The target is the cytotoxic translational repressor of a toxin-antitoxin stability system from Methanosarcinales: MSYDVLIERNAIREIKKFPKHDIQRIKETLKKLPDFPTGLDVKKLAGTRNIYRVRAGDYRILVELEINTLKVFSVIHRKQAYK

The starting binder is an antibody Fv, numbered sequentially along each chain: VH: EVQLVESGGGLIQPGGSLRLSCVVSGFSSDIDDMSWIRQAPGKGLEWVSVIILSVFIYYADSVKGRFTISRDSSQNTLYLQMNSLRAEDTAVYYCARDDDNFDAWGQGTLVTVSS VL: DIQMTQSPSPLSASVGDRVTITCQASQDIGNELNWYQQKPGKAPKLLIHDADTLQAGVPSRFSGSGSGTDFTFTISSLQPEDIATYYCQQYDFSRATFGGGTKVEIK

A model of the two together, with the target as the first chain:
Amino acid sequence: MSYDVLIERNAIREIKKFPKHDIQRIKETLKKLPDFPTGLDVKKLAGTRNIYRVRAGDYRILVELEINTLKVFSVIHRKQAYK
Amino acid sequence: EVQLVESGGGLIQPGGSLRLSCVVSGFSSDIDDMSWIRQAPGKGLEWVSVIILSVFIYYADSVKGRFTISRDSSQNTLYLQMNSLRAEDTAVYYCARDDDNFDAWGQGTLVTVSS
Amino acid sequence: DIQMTQSPSPLSASVGDRVTITCQASQDIGNELNWYQQKPGKAPKLLIHDADTLQAGVPSRFSGSGSGTDFTFTISSLQPEDIATYYCQQYDFSRATFGGGTKVEIK
Repeated sequence: MSYDVLIERNAIREIKKFPKHDIQRIKETLKKLPDFPTGLDVKKLAGTRNIYRVRAGDYRILVELEINTLKVFSVIHRKQAYK
Repeated sequence: EVQLVESGGGLIQPGGSLRLSCVVSGFSSDIDDMSWIRQAPGKGLEWVSVIILSVFIYYADSVKGRFTISRDSSQNTLYLQMNSLRAEDTAVYYCARDDDNFDAWGQGTLVTVSS
Repeated sequence: DIQMTQSPSPLSASVGDRVTITCQASQDIGNELNWYQQKPGKAPKLLIHDADTLQAGVPSRFSGSGSGTDFTFTISSLQPEDIATYYCQQYDFSRATFGGGTKVEIK
């Protein structure tokens, strides 16, 4: 069973600001999201109902899981997570 | 400047198939973020399909299941495969660069679906 | 999907007139709205993005305003070369929706 994957415009804008080679690595991970969580480095965010982080190298892809839908709402660098 | 050139339009019978091409050239000319937009004769603009970040693909409900957007990055070409064509698909089809807006458009290619 | 309602259509005005076109979204879209000009036989041309930001090279007589659900496009002094159809377009999601268009004619 695969998910319908949606991406918010804000997440698109965040991705486009990263260095080109990092964008390529992020895209490789994004292509696997329909089969979430299979083949992905996934962690549920504590204190949330259905928010997960998917690792893409030094980046974290933040997704919200619904019944048939996985919504990408942010992509951040792991160092930005300290702030 | 980016340049977009559509081709592949023509006259086709209902139920037929046609593949449109959009060749993209010029400075900053990647095809990772592209849309197809159509315009029926004498009518307004209708968004048809998009590819974003070379990964996310969406379709208008009116074409879902019949049309397929794809790309060949080695030829820097965007495609729209149109199957099970109907009279209401008659339109000029544009490709456009999609970056929160459509700031670059091709000249359009006419598809006429008629018996 | 978001519905975009555009008015008036059509619109006739004289050279030098102030022309106002409105666009209403079926839900709050923030400032994520663009305006396009299309002349007969040509592809559309982006004039204004993000509700109020002019594209480079677009004459200053064109302006946009609004946020949320109600948006306005204005030509401060209509010129003969402004004969065209004008479209609004939302981009609040990964999908785009256009308004129905406003044909502007010189009377």

The site combines a hydrophobic patch, including target Ile7, Ile12, Ile15 and Leu30, with the basic target residues Arg9, Arg13, Lys16, Lys27 and Lys31. Initially, heavy CDR-H2 covers the patch, acidic side chains from both antibody chains form salt bridges, and light CDR-L3 meets an exposed stretch of target backbone. All structures and binding effects described here are computed estimates, untested by experiment.

## Step 1: heavy 55

Is heavy V55Y, in CDR-H2, a gain-of-affinity substitution?

Prediction: No, it reduces modeled affinity. Heavy Val55 rests against target Lys27, Leu30 and Lys31, whereas tyrosine reaches Val5 and keeps only Lys31. Heavy Asp98 also loses its salt bridge to target Arg9, and CDR-L3 loses hydrogen bonds to target Ile7 and Arg9. The bulky ring may shift the whole interface.

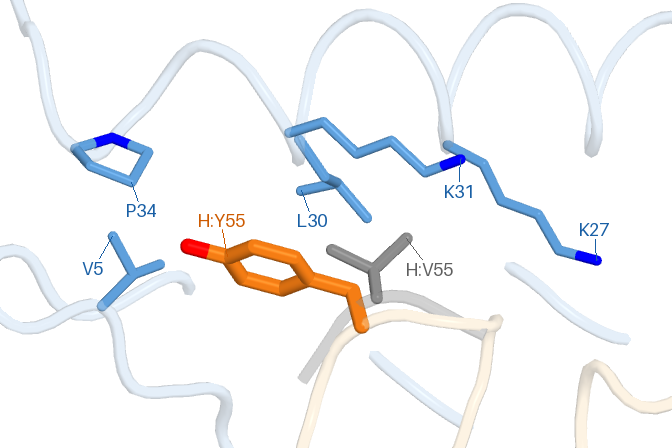
Heavy V55Y, with the old side chain gray, the new one orange, and target residues including Val5, Lys27 and Lys31 blue. Here and below, any dashes link polar atoms that lie close in one sampled model; a bond that most other predictions lack is treated as absent in the text.

## Step 2: heavy 55, light 92

Do heavy V55S and light D92F make this binder stickier to the target?

Prediction: Yes, it is expected to be stickier, and it becomes the current lead. Heavy Ser55 trades packing for a hydrogen bond to target Lys27, which also gains bonds to heavy Leu53 and Ser54 but loses its salt bridge with heavy Asp32. In CDR-L3, light Asp92 only grazes target Arg9; phenylalanine lies against target Glu8 and pairs backbones with Arg9. Removing a negative charge beside a glutamate may help, but neither substitution is tested alone.

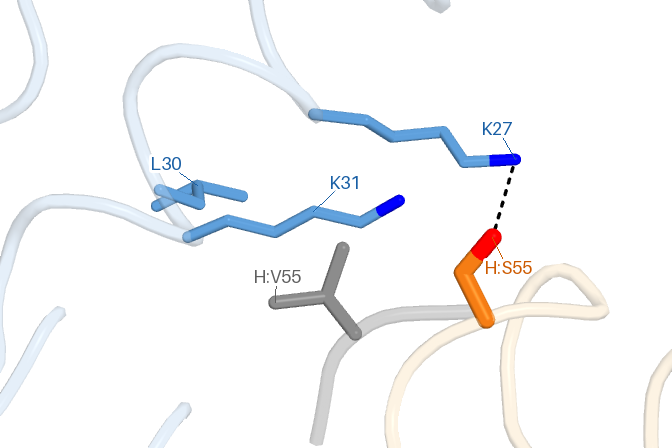
Heavy V55S beside target Lys27, Leu30 and Lys31.

## Step 3: heavy 55, light 94

Evaluate heavy S55Y with light S94P: better binder, worse binder, or equivalent?

Prediction: A worse binder in the model. Heavy Tyr55 leans on target Lys31 and gives up serine's hydrogen bond to Lys27. Light Pro94, in CDR-L3, touches target Ile7 but loses serine's bonds to its backbone, as proline has neither an amide hydrogen nor a hydroxyl. Either loss could matter.

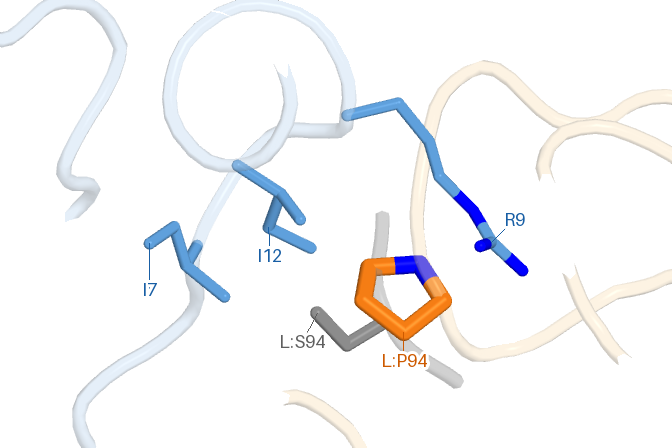
Light S94P beside target Ile7, Arg9 and Ile12.

## Step 4: heavy 56

Is heavy F56Y, in CDR-H2, an upgrade over the current lead for binding?

Prediction: No, it is a large predicted downgrade. Heavy Phe56 nestles among target Ile7, Lys27, Leu30 and Lys31. Tyrosine keeps Ile7 and Leu30 and bonds to the Lys27 backbone, but no longer packs against the lysines. The new bond probably cannot repay the cost of placing a hydroxyl in greasy surroundings.

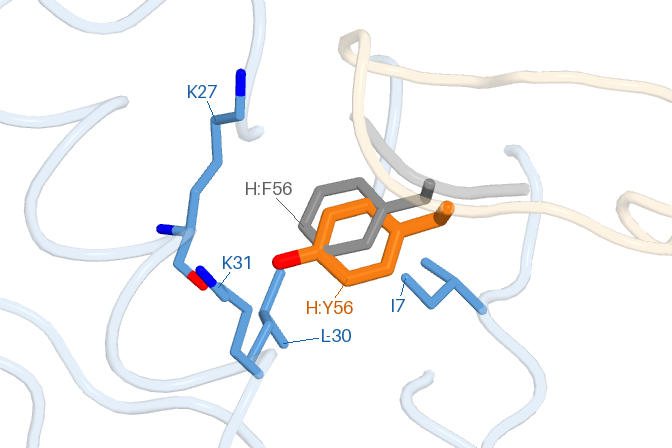
Heavy F56Y among target Ile7, Lys27, Leu30 and Lys31.

## Step 5: heavy 53, light 95

How is binding affected by heavy L53W with light R95V?

Prediction: Negatively, as modeled. Heavy Leu53, in CDR-H2, packs against target Ile12, Ile15 and Lys16, and tryptophan extends this to Lys27 and Leu30. Light Val95, in CDR-L3, drops arginine's faint contact with target Leu6. Hydrogen bonds appear elsewhere, but heavy Ser54 and Ser55 release target Lys27, and heavy Asp99 releases target Lys16. These losses may outweigh the added packing.

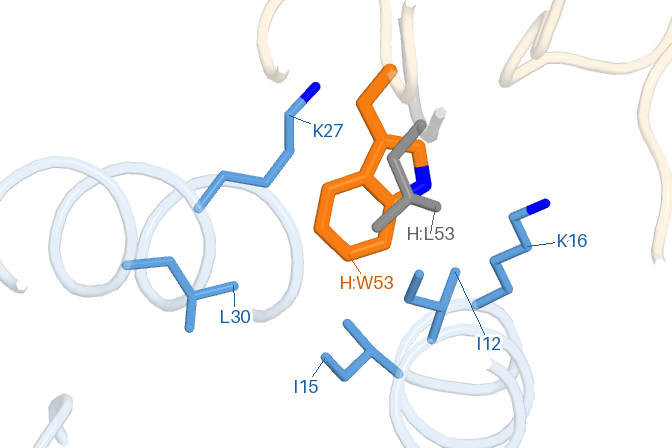
Heavy L53W among target Ile12, Ile15, Lys16, Lys27 and Leu30.

## Step 6: heavy 53 and 56

Do heavy L53R and F56Y together bring a gain in affinity?

Prediction: No, expected affinity falls sharply. Both original residues cover the hydrophobic patch, and the variant has no reliable modeled placement. Heavy F56Y is already costly alone; arginine near the target's lysines may add repulsion.

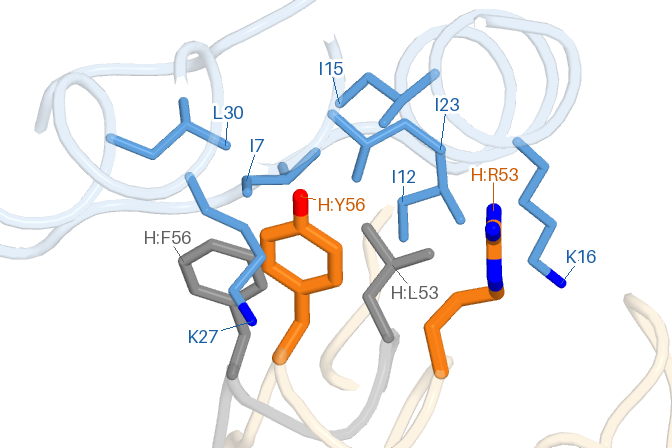
Heavy L53R and F56Y with target Ile7, Ile12, Lys16, Lys27 and Leu30.

## Step 7: heavy 53, light 92

Do heavy L53F and light F92M make the binder stickier?

Prediction: No, it is computed to be far less sticky. The current lead sets heavy Leu53 on the hydrophobic patch and light Phe92 against target Glu8. The new complex is too uncertain for contacts to explain the drop.

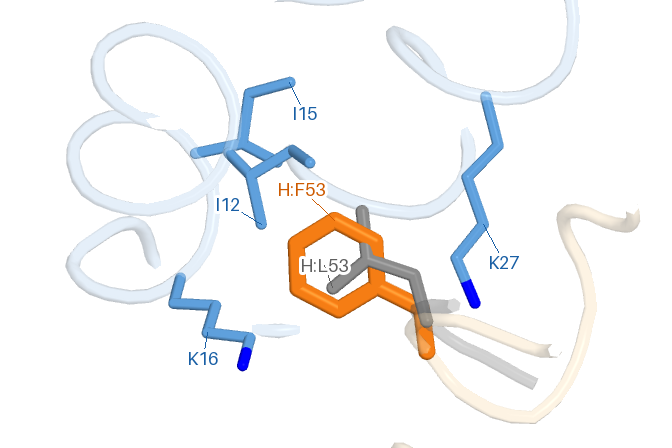
Heavy L53F beside target Ile12, Ile15, Lys16 and Lys27.

## Step 8: light 93

Evaluate light F93Y, in CDR-L3: better, worse, or equivalent?

Prediction: About equivalent in modeled binding, so phenylalanine stays. Both rings lie against target Leu6 and Glu8. Tyrosine loses target Lys71, apparently at little cost.

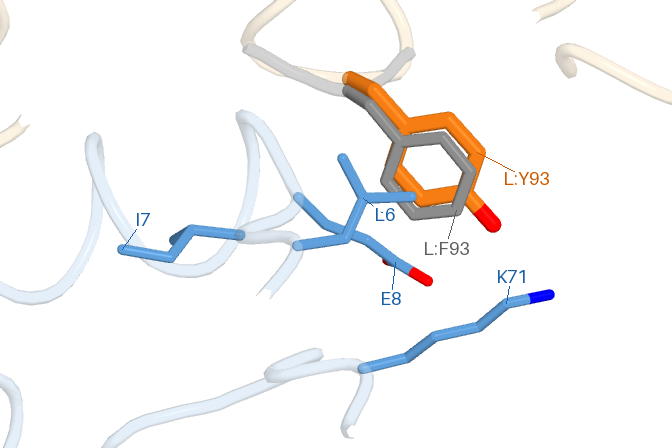
Light F93Y beside target Leu6, Glu8 and Lys71.

## Step 9: heavy 53, light 94

Is heavy L53Y with light S94Y an upgrade over the current lead?

Prediction: No, a steep downgrade is expected. Large polar rings replace a leucine on the hydrophobic patch and a serine bonded to the target Ile7 backbone. Crowding is plausible, but there is no dependable structure to confirm it.

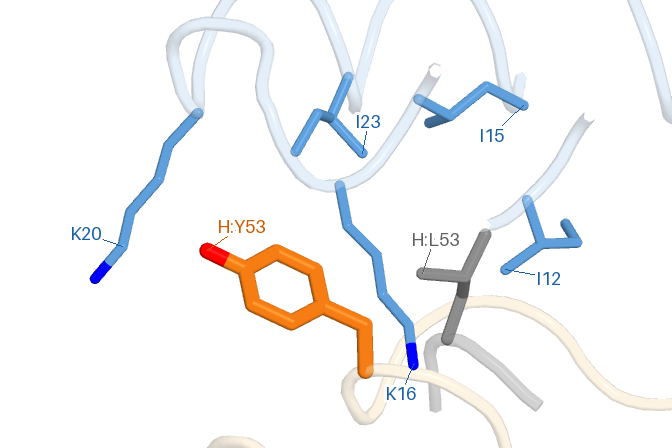
Heavy L53Y with target Ile12, Ile15, Lys16, Lys20 and Ile23.

## Step 10: heavy 56, light 94

How is binding affected by heavy F56L with light S94V?

Prediction: Very positively in the model, and both enter the current lead. Heavy Leu56 retains target Lys27, Leu30 and Lys31 while leaving Ile7, which heavy Tyr58 now packs against. Light Val94 loses serine's side-chain bond but preserves backbone pairing with target Ile7, adds packing against Ile7 and Ile12, and makes a backbone hydrogen bond to Arg9. Better hydrophobic coverage by the pair may outweigh a lost hydrogen bond to target Val5 and a lost salt bridge to target Lys16.

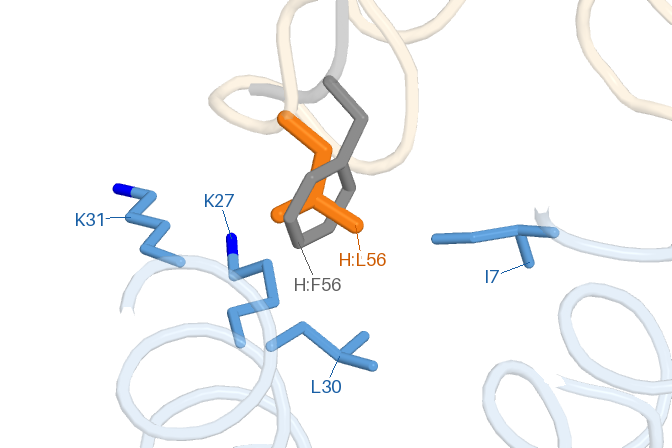
Heavy F56L among target Ile7, Lys27, Leu30 and Lys31.

## Step 11: light 91

Is light Y91R, in CDR-L3, a gain-of-affinity substitution?

Prediction: Yes, computed affinity improves, and arginine is carried forward. Light Tyr91 rests on target Arg9, whereas arginine sits near the like charge of target Arg13, which does not explain a gain. The benefit may be indirect: heavy Asp99 regains its salt bridge to target Lys16, and light Val94 exchanges its hydrogen bond to target Arg9 for packing.

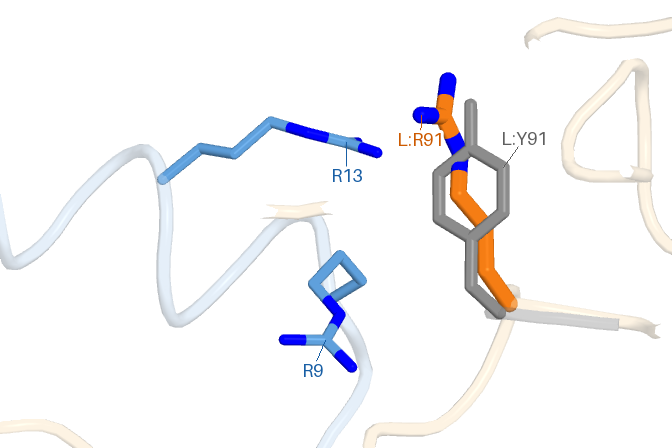
Light Y91R beside target Arg9 and Arg13.

## Step 12: heavy 53

Does heavy L53F alone make the binder stickier?

Prediction: No, it is modeled as about equally sticky, so leucine stays. Phenylalanine keeps target Ile15 and Lys16 and swaps packing against Lys27 for Ile12 and Ile23, while heavy Ser54 loses its bond to target Lys27. This tolerance casts suspicion on light F92M in step 7, although the surrounding sequence differs.

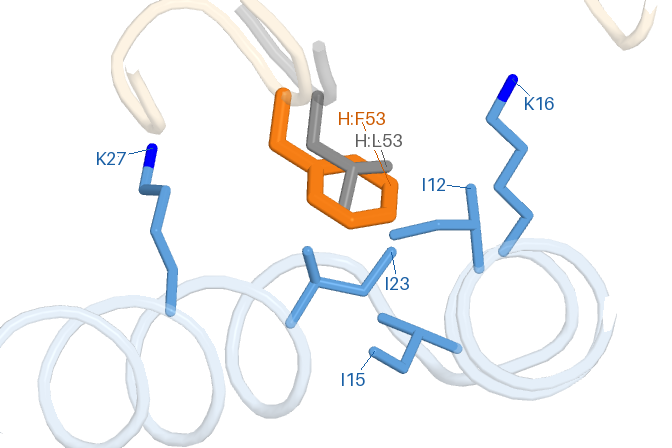
Heavy L53F among target Ile12, Ile15, Lys16, Ile23 and Lys27.

## Step 13: light 93

Evaluate light F93G: better binder, worse binder, or equivalent?

Prediction: A far worse binder is expected. Light Phe93 covers target Leu6, Glu8 and Lys71, but glycine merely brushes the target from Leu6 to Arg9. Light Arg95 also loses its salt bridge to target Asp4. Missing packing and a floppier loop probably both contribute.

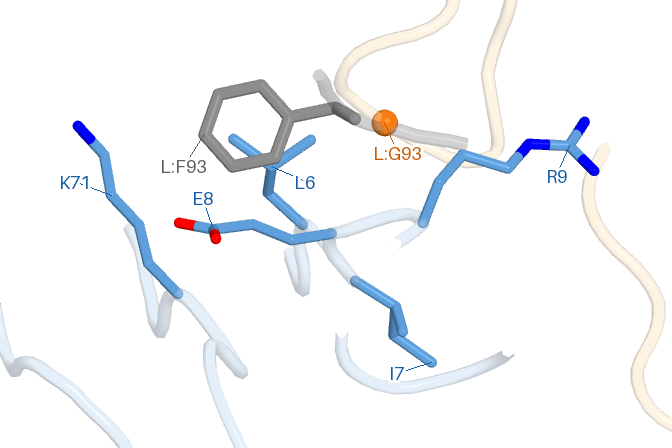
Light F93G beside target Leu6, Glu8, Arg9 and Lys71.

## Step 14: light 93

Is light F93Y an upgrade now that the current lead has changed?

Prediction: No, it is again a predicted sideways move and is not kept. Tyrosine holds target Leu6 and Glu8 and exchanges Lys71 for Ile7. The shared ring seems to be what matters.

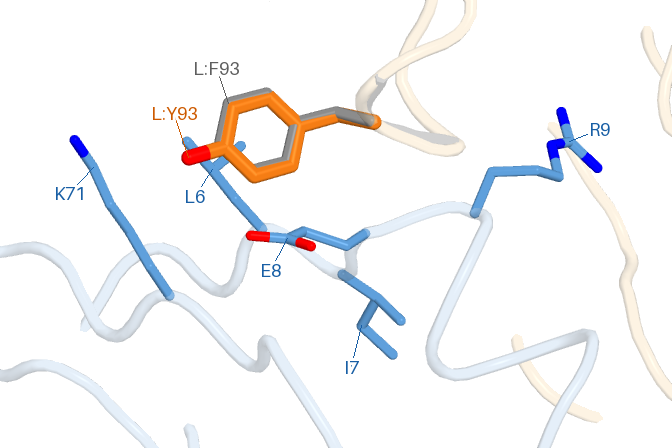
Light F93Y beside target Leu6, Ile7, Glu8 and Lys71.

## Step 15: heavy 98, light 95

How is binding affected by heavy D98N with light R95K?

Prediction: Hardly at all in the model, so the current lead stands. In CDR-H3, heavy Asn98 replaces a salt bridge to target Arg9 with hydrogen bonds. Light Lys95 reproduces arginine's salt bridge to target Asp4 and its packing against Leu6. Keeping the same partners may explain the tie.

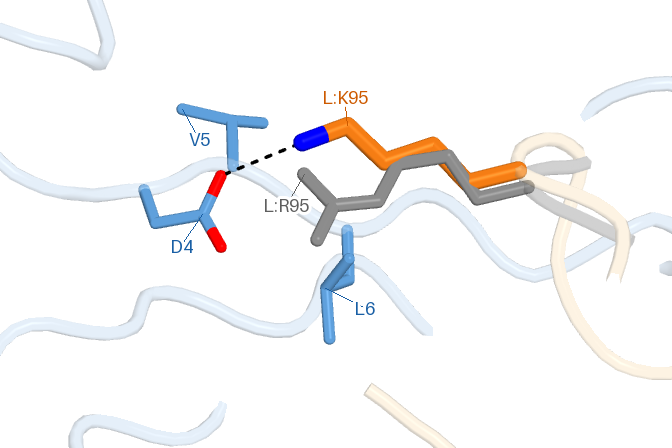
Light R95K beside target Asp4, Val5 and Leu6.

## What this target wants

The best design comes from step 11 and is predicted to bind far better than the start, with a confidently modeled interface. It carries heavy V55S and F56L with light Y91R, D92F and S94V: VH: EVQLVESGGGLIQPGGSLRLSCVVSGFSSDIDDMSWIRQAPGKGLEWVSVIILSSLIYYADSVKGRFTISRDSSQNTLYLQMNSLRAEDTAVYYCARDDDNFDAWGQGTLVTVSS VL: DIQMTQSPSPLSASVGDRVTITCQASQDIGNELNWYQQKPGKAPKLLIHDADTLQAGVPSRFSGSGSGTDFTFTISSLQPEDIATYYCQQRFFVRATFGGGTKVEIK

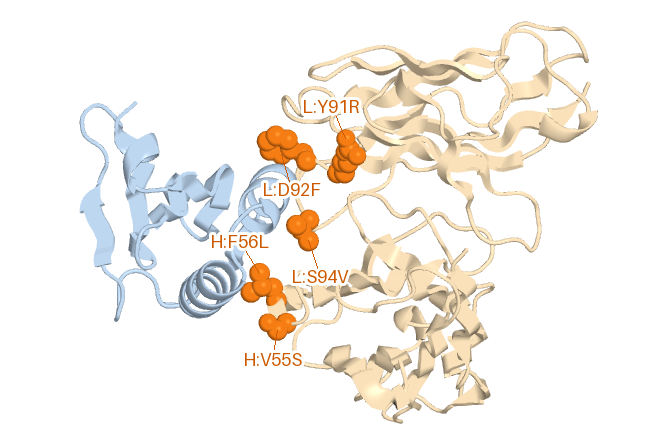
The final complex, with the target pale blue, the binder pale orange, and side chains that differ from the start as orange spheres.

In CDR-H2, the predictions favor a small hydrogen-bonding residue at heavy 55 and nonpolar side chains nearby: leucine or phenylalanine at heavy 53 and leucine at heavy 56. In CDR-L3, they favor arginine at light 91, phenylalanine at light 92, an aromatic ring at light 93, and valine at light 94 with its backbone paired to target Ile7. The gains at heavy 55 and 56 and light 92 and 94 come from paired substitutions, so individual credit is uncertain.

Around this core, heavy Asp33, Asp98, Asp99 and Asp100 and light Glu32 meet the target's basic Arg9, Arg13 and Lys16, while a basic residue at light 95 meets target Asp4.

The predictions argue against tyrosine at heavy 55 or 56 and against removing the ring at light 93. On weaker evidence from paired substitutions, they also disfavor proline or tyrosine at light 94, methionine at light 92, and arginine, tyrosine or tryptophan at heavy 53.